# A helical minibinder against rubrerythrin

The target was rubrerythrin from Rhodospirillales, possibly a single domain of it: MRMDTVSPMDTLEDFIAHAIALEEDSAIRFDDMADALDVHQNHEVTVLFRKMAHFSRLHLAEAQKLAEGLTLPRFKPWEYKWPQAEPPETPELDATHYLMTPHHALVMALESEKRGHAYYAGLAQSHANARIRELAQEFAEEEAEHVALLEAMMAKYPAPPADWDEDMDPPVSVD

The starting design was a 68-residue minibinder: SERERKLQQGLKEYGEKLDKLLAEAKDKKEKKEILKKAREIIRNSGLPLYVRENFFRMISIFEREVAQ

A model of the two together, with the target as the first chain:
Amino acid sequence: MRMDTVSPMDTLEDFIAHAIALEEDSAIRFDDMADALDVHQNHEVTVLFRKMAHFSRLHLAEAQKLAEGLTLPRFKPWEYKWPQAEPPETPELDATHYLMTPHHALVMALESEKRGHAYYAGLAQSHANARIRELAQEFAEEEAEHVALLEAMMAKYPAPPADWDEDMDPPVSVD
Amino acid sequence: SERERKLQQGLKEYGEKLDKLLAEAKDKKEKKEILKKAREIIRNSGLPLYVRENFFRMISIFEREVAQ
């Protein structure tokens, strides 16, 4: 029987069920992005996204281990709550295909991971349940590591400045 | 917020359509094809990234259920 009185994020079981769903989705999405980049032979970024999918599956396994002995709620697929769903500030990125550039793919991945970090960090800061705060802190630290990896890779694939070509010749004046 | 309420309503409406299609499917292979098509529709939709991410998350939950 489903526990109809349980709110989406009140209990440890709710938190774990949501963490499992998030990590499963993350693994699939990183593999999807890697598949898209592989078509364009962006090997270094492709390899990173495959590693990120692998890390998400390891986190999934950890959450599943925490679920051992628990009866997890079975929400309808549309009943899961993703409370950090703030819109991106750059609508152009939302309209682009995965097939654009490694920079655009990294920006999209970075925004997604930053939202995941904010989600767990918010729970770690303010949730009434001490065990949920503790677990959310651990997951937030993992998301922060993912953010750092993506930022390091993005430094290798920056977008060119908008007017760089118009304002600068090669530095020939440095003779 | 108003934006969150619209997103949740859209997820519910699309999720209920998928649930009905999956219930009417003949076998697991047809269910997987329905969900594959749903992903293509969302991928090509022009919806904002955060909206598409939420729909993809919902679809992955359906996919887990079908795999069982």

The binder's helix 3 lay across a helical face of the target bearing Glu24, Asp25, Arg29 and Arg115, and reached a loop region around Pro77, Trp78 and Trp82. Helix 1 also met target Trp78, while binder Arg43, on helix 2, paired with target Asp32.

All structures and binding outcomes here were computed, not measured. Each variant was built on the running best, initially the starting design, and compared with it. Mutations always refer to the binder.

## Helix 3 across the site

The first variant, p.Glu53Ser, replaced a glutamate that packed against target Arg29, hydrogen-bonded to Ser112 and formed a salt bridge with Arg115. Computed binding went down, and no reliable pose emerged. Serine, short and neutral, probably could neither reach these partners nor complement the arginines' charge.

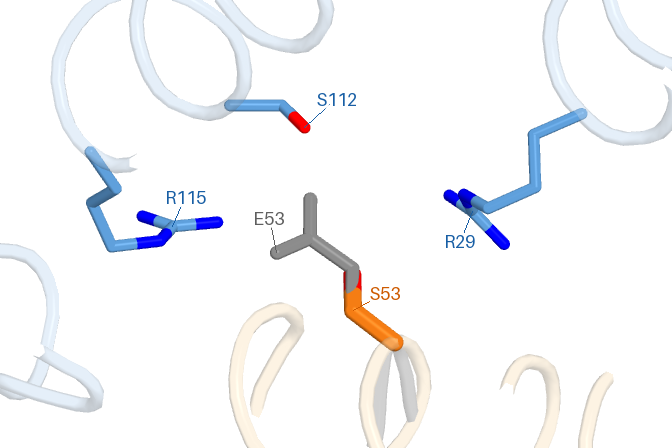
The p.Glu53Ser variant laid onto the earlier pose near target Arg29, Ser112 and Arg115, with the old side chain gray, the new one orange and target residues blue. These views use one predicted model apiece and draw its polar contacts as dashes; the description keeps to bonds found in a majority of the models.

Next, p.Arg57Lys came with p.Arg64Pro. Arg57 had rested on target Leu22, Asp25 and Trp82, bridging to Asp25, while Arg64 bridged to Glu24. The predicted loss was large, and the binder could not be placed with confidence. Lysine lacks arginine's flat guanidinium group, and proline removes a charge and disturbs helices, so either could have contributed.

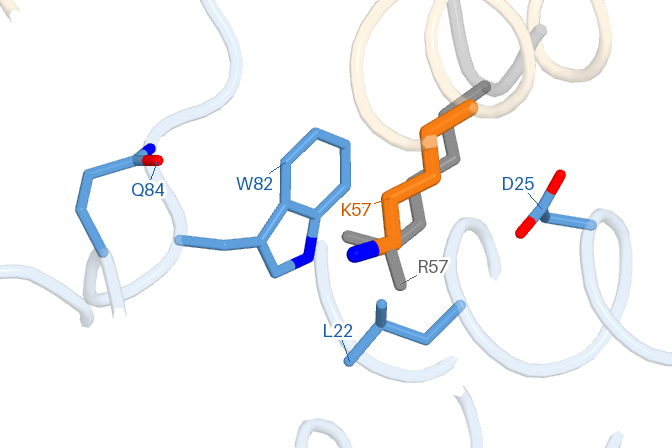
The p.Arg57Lys site with target Leu22, Asp25, Trp82 and Gln84.

The mutation p.Met58Leu altered a residue lying against target Pro77 and Trp78. It was computed to be unfavorable. Leucine kept both partners, but binder Arg57 now sat near the like-charged target Arg115. Perhaps branched leucine fitted the rings less comfortably than flexible methionine.

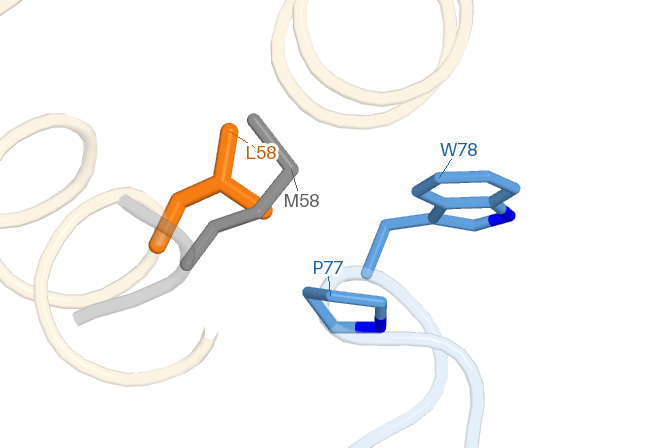
The p.Met58Leu site with target Pro77 and Trp78.

In p.Gln8Glu with p.Arg64Lys, the old glutamine had only grazed target Trp78 and Tyr80, and the arginine had paired with Glu24. Computed binding was essentially unchanged. Lys64 preserved that pairing, and in a shifted pose binder Glu8 and Asp19 bridged to target Lys81 and Lys76, respectively, while binder Glu53 lost its bridge to Arg115. These changes may have cancelled out.

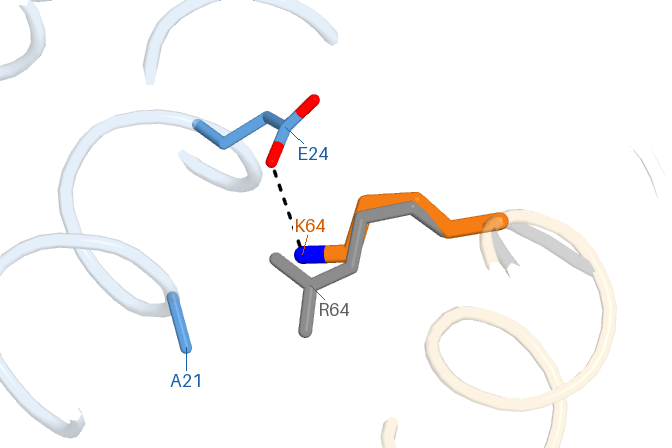
The p.Arg64Lys site near target Ala21 and Glu24, with the old binder laid onto the new pose.

## Around the hydrophobic contacts

With p.Tyr50Phe, a ring that packed on target Pro87 lost its hydroxyl. Predicted binding stayed about level. The pose shifted, and phenylalanine met target Glu86, Pro87 and Arg115, suggesting that the hydroxyl was dispensable in this background.

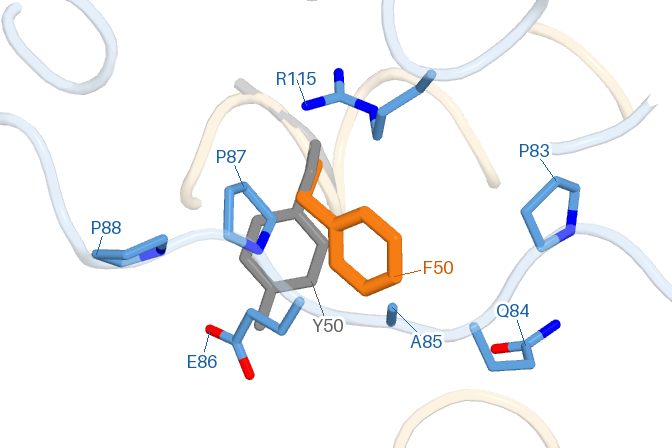
The p.Tyr50Phe site with target Pro83 through Pro88 and Arg115.

The pair p.Leu49Glu and p.Phe62Val changed residues that had contacted target Met108 and the Pro77–Trp78 patch, respectively. The result was a predicted loss, with no dependable pose. A charge beside methionine and a smaller side chain against the rings were both plausible causes.

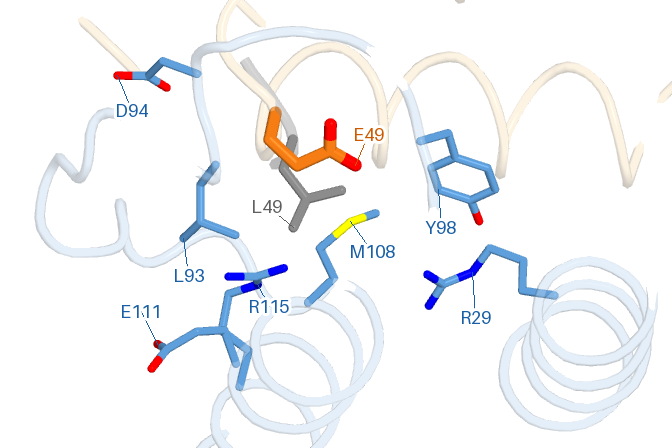
The p.Leu49Glu site with target residues including Leu93, Asp94, Met108 and Glu111.

Another variant combined p.Gly15Asn, at a glycine just brushing target Trp78, with p.Leu49Val, again at the Met108 contact. Computed binding went down sharply, and the placement was uncertain. Asparagine may have crowded the tryptophan, or valine may have fallen short of the methionine; neither was tested alone.

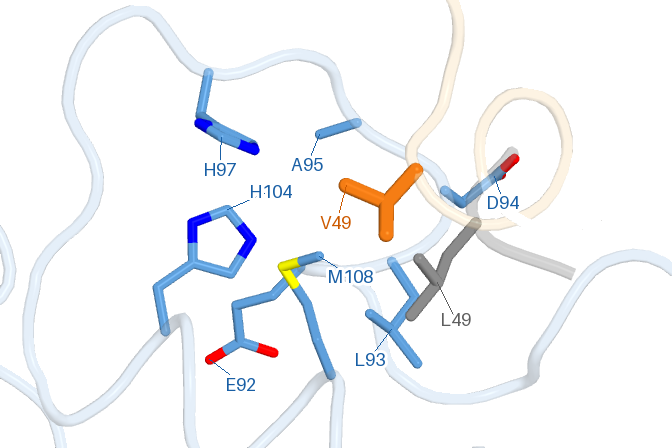
The p.Leu49Val site with target residues including Leu93, His104 and Met108.

Then p.Arg64Pro returned with p.Glu65Ser, replacing the partner of target Glu24 and a glutamate at the edge of Phe75 and Pro77. This was computed to be unfavorable. Pro64 made no stable target contact, and in the altered pose Ser65 hydrogen-bonded to target Glu24 and, through a backbone interaction, Gln64. Binder Arg39 gained packing on target Ile28, but Phe62 left Trp78. The new contacts apparently did not make up for those lost.

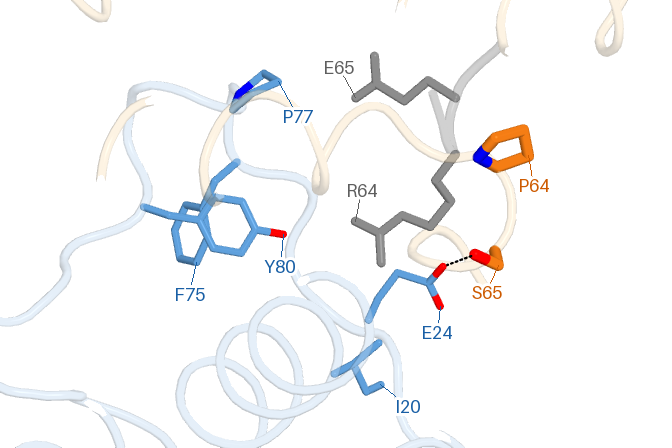
The p.Arg64Pro and p.Glu65Ser sites with target Ile20, Glu24, Phe75, Pro77 and Tyr80.

## The target loop from Lys76 to Ala85

The mutation p.Asn54Gln lengthened an amide side chain that had packed on target Trp82. Computed binding went up, and this variant became the running best. Gln54 lay against target Ala85 in a shifted pose, although binder Glu53 lost its bridge to Arg115. Greater reach or glutamine's stronger helix preference may have helped, but the contacts gave no clear explanation.

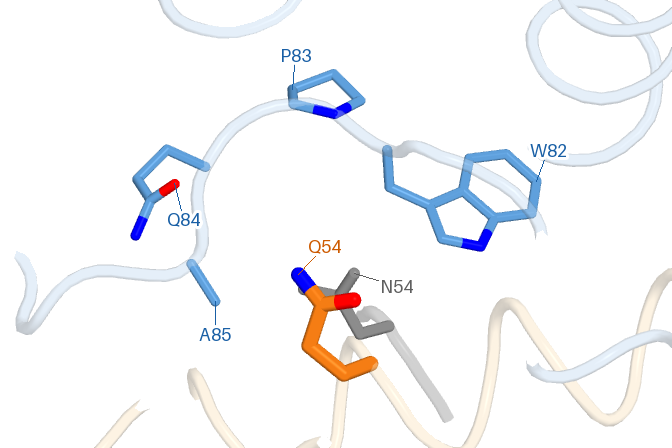
The p.Asn54Gln site with target Trp82, Pro83, Gln84 and Ala85.

On helix 1, p.Leu11Lys accompanied p.Asp19Glu. Leu11 had scarcely reached target Trp78, and Asp19 was now paired with Lys76. The pair brought a predicted gain and was carried forward. Lys11 packed on Trp78 and hydrogen-bonded to the backbone of target Tyr80, while Glu19 kept the salt bridge and also packed on Trp78. Binder Glu53 regained Ser112 and Arg115, though Tyr50 left Ala85 and Ile61 left Trp82. Both long side chains seemed suited to laying their methylenes against the tryptophan while their tips found polar partners, but their shares could not be separated.

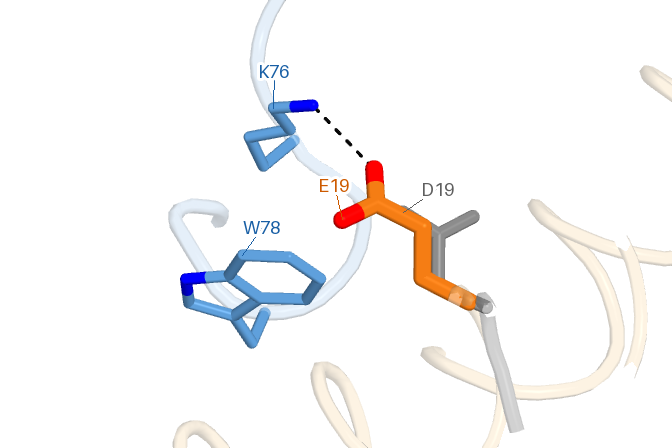
The p.Asp19Glu site with target Lys76 and Trp78.

## The acidic face at Glu24 and Asp25

On helix 2, p.Arg39Gln neutralized a residue only lightly touching target Asp25 and Ile28. A large predicted loss followed. Gln39 held no lasting contact, and the pose moved, bringing binder Gln54 and Ile61 onto target Trp82 but pulling Glu53 off Ser112. The arginine may have supplied longer-range attraction to this acidic face, which its sparse contacts would not reveal.

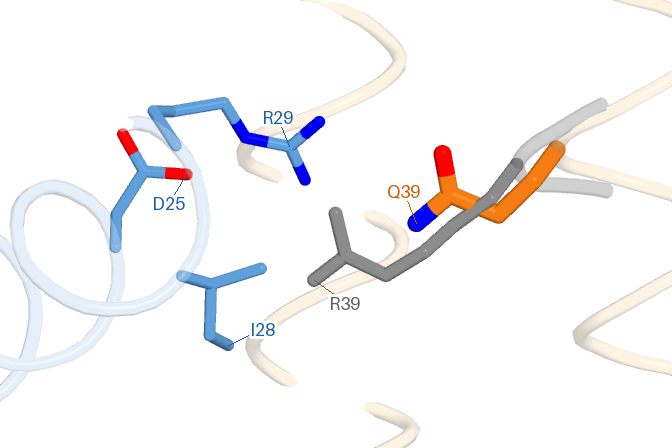
The p.Arg39Gln site with target Asp25, Ile28 and Arg29.

Together, p.Glu19Leu and p.Arg64Phe put hydrophobic residues in place of the partners of target Lys76 and Glu24. They were computed to be strongly unfavorable. Leu19 only skimmed Lys76 and Trp78, while Phe64 packed on Glu24 and Ile28. As the binder shifted, its Ser60 hydrogen-bonded to target Asp25, but Lys11 lost the Tyr80 backbone. Nonpolar packing was probably a poor substitute for the charge pairing.

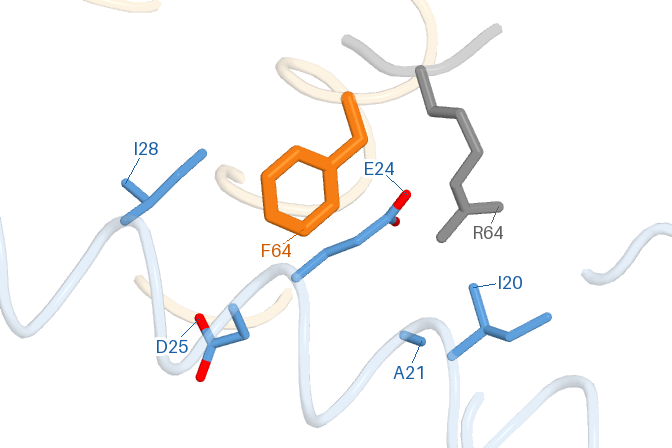
The p.Arg64Phe site with target Ile20, Ala21, Glu24, Asp25 and Ile28.

## Packing near Pro77 and Pro87

Two earlier mutations, p.Tyr50Phe and p.Met58Leu, were now combined. Tyr50 had been touching target Pro87 and Arg115, and Met58 Pro77 and Trp78. Computed binding went down steeply. Phe50 retained only Pro87, whereas Leu58 kept its partners. Binder Arg64 gained a hydrogen bond to target Tyr80, but Lys11 lost Trp78 and Tyr80, and Phe62 lost Trp78. Leucine's earlier result made it the likelier cause, though the hydroxyl might have mattered in this background.

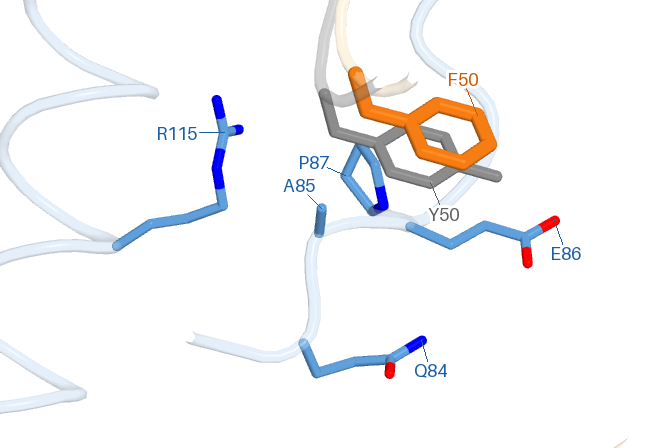
The p.Tyr50Phe site with target Gln84, Ala85, Glu86, Pro87 and Arg115.

The same p.Tyr50Phe was then paired with p.Ile61Phe, at an isoleucine nestled among target Ala21, Pro77 and Tyr80. The predicted loss was again large, and no pose could be trusted. A phenyl ring may have been too bulky at 61, although that mutation was never isolated.

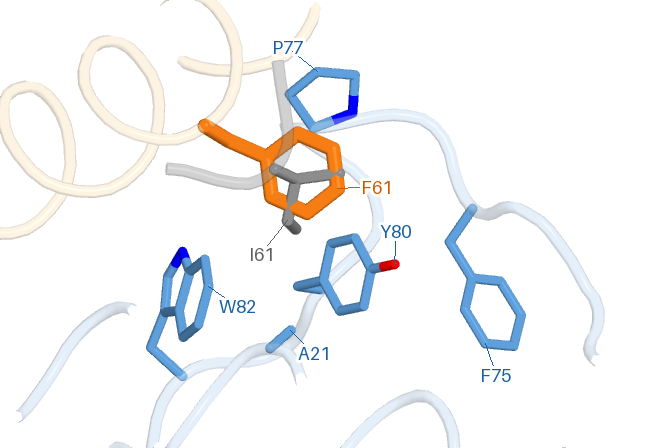
The p.Ile61Phe site with target Ala21, Phe75, Pro77, Tyr80 and Trp82.

The combination of p.Arg3Tyr and p.Arg64Gly removed one arginine that bridged to target Glu86 and packed on Pro87, and another that bridged to Glu24. It was computed to be highly unfavorable. Tyr3 merely brushed target Ala85, and Gly64 hardly reached Glu24. In the displaced pose, binder Ser60 and Ile61 picked up target Asp25 and Trp82, respectively, while Glu53 lost its Arg29 bridge and Ser112 hydrogen bond. Removing positive charges opposite target glutamates probably accounted for much of the loss.

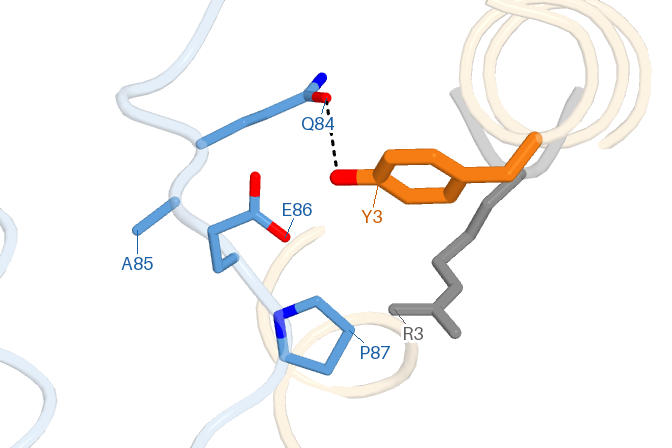
The p.Arg3Tyr site with target Gln84, Ala85, Glu86 and Pro87.

## Around Arg29 and the rim

By itself, p.Phe56Leu replaced a ring that lay against target Arg29. Computed binding went down markedly. Leucine made only glancing contact with target Asp25 and Arg29, and binder Glu53 stopped packing on Ser112, although Arg64 gained a hydrogen bond to Tyr80. An aromatic face can offer arginine broad packing and a cation–π interaction, which leucine presumably could not match.

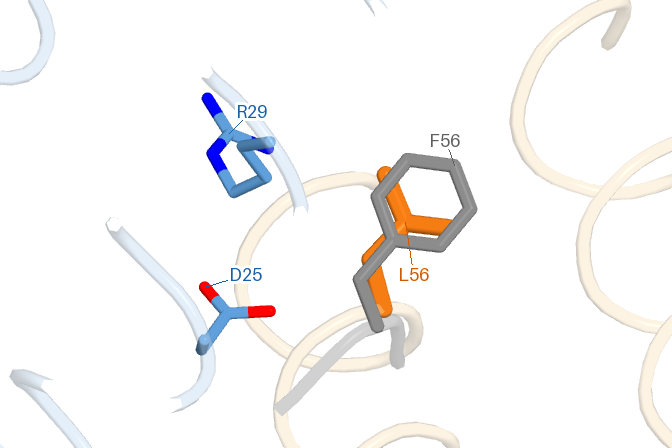
The p.Phe56Leu site with target Asp25 and Arg29.

In p.Glu53Gly with p.Ser60Thr, the glutamate had been engaging target Arg29, Ser112 and Arg115, and the serine touching Asp25. This gave a large predicted loss. Gly53 had no persistent partner, while Thr60 stayed on Asp25 and the shifted pose brought binder Ile61 onto target Trp82. Given the earlier serine result, loss of the carboxylate was the more likely explanation.

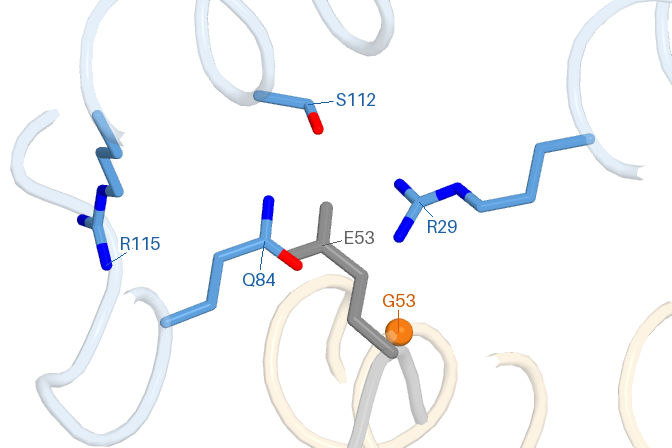
The p.Glu53Gly site with target Arg29, Gln84, Ser112 and Arg115.

The mutations p.Leu47Gln and p.Glu65Leu changed a loop leucine with no regular target contact and a glutamate at the fringe of target Pro77. Computed binding went up, and both were kept. Gln47 only grazed target Asp94, and Leu65 remained marginal to Pro77, so direct contacts did not explain the gain.

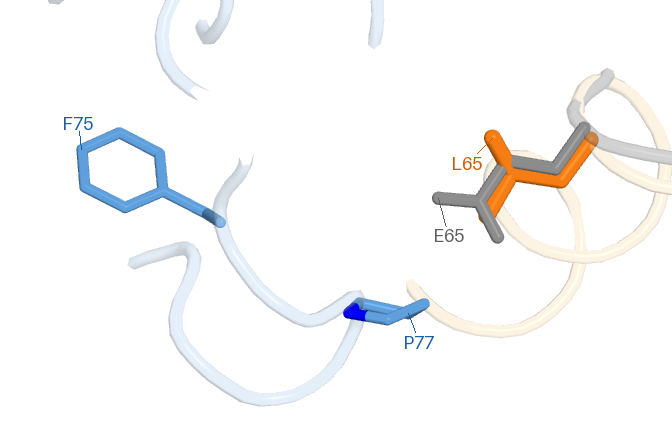
The p.Glu65Leu site with target Phe75 and Pro77.

## What the site favors

That variant was the best overall, with a confidently modelled interface and far better predicted binding than the start. It carried p.Leu11Lys, p.Asp19Glu, p.Leu47Gln, p.Asn54Gln and p.Glu65Leu: SERERKLQQGKKEYGEKLEKLLAEAKDKKEKKEILKKAREIIRNSGQPLYVREQFFRMISIFERLVAQ

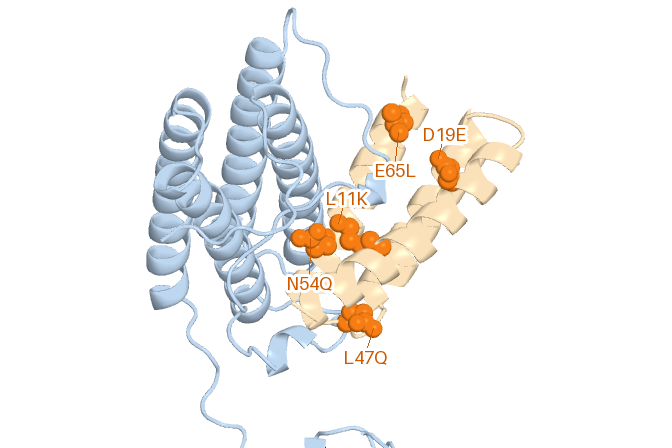
The whole final complex, with the target pale blue, the binder pale orange and side chains that differ from the start as orange spheres.

The predictions favor a binder anchored by helix 3. Single mutations support glutamate at 53 facing target Arg29, Ser112 and Arg115, an aromatic ring at 56 against Arg29, and methionine at 58 on Pro77 and Trp78. They also favor glutamine over asparagine at 54, and arginine at 39 near the acidic face.

Paired mutations suggest, less firmly, keeping a positive residue at 64 opposite target Glu24, arginine at 57 by Asp25 and Trp82, leucine at 49 on Met108, and Ile61 and Phe62 against the Pro77 patch. On helix 1, the predictions favor long, polar-tipped Lys11 and Glu19 beside target Trp78. Binder Tyr50 supplied a ring against target Pro87, while Arg43 kept its bridge to Asp32 but was never varied.

The changes to avoid, by these predictions, are neutralizing the charged anchors, putting proline or glycine into helix 3, and treating hydrophobic residues as interchangeable, particularly by placing leucine at 56 or 58.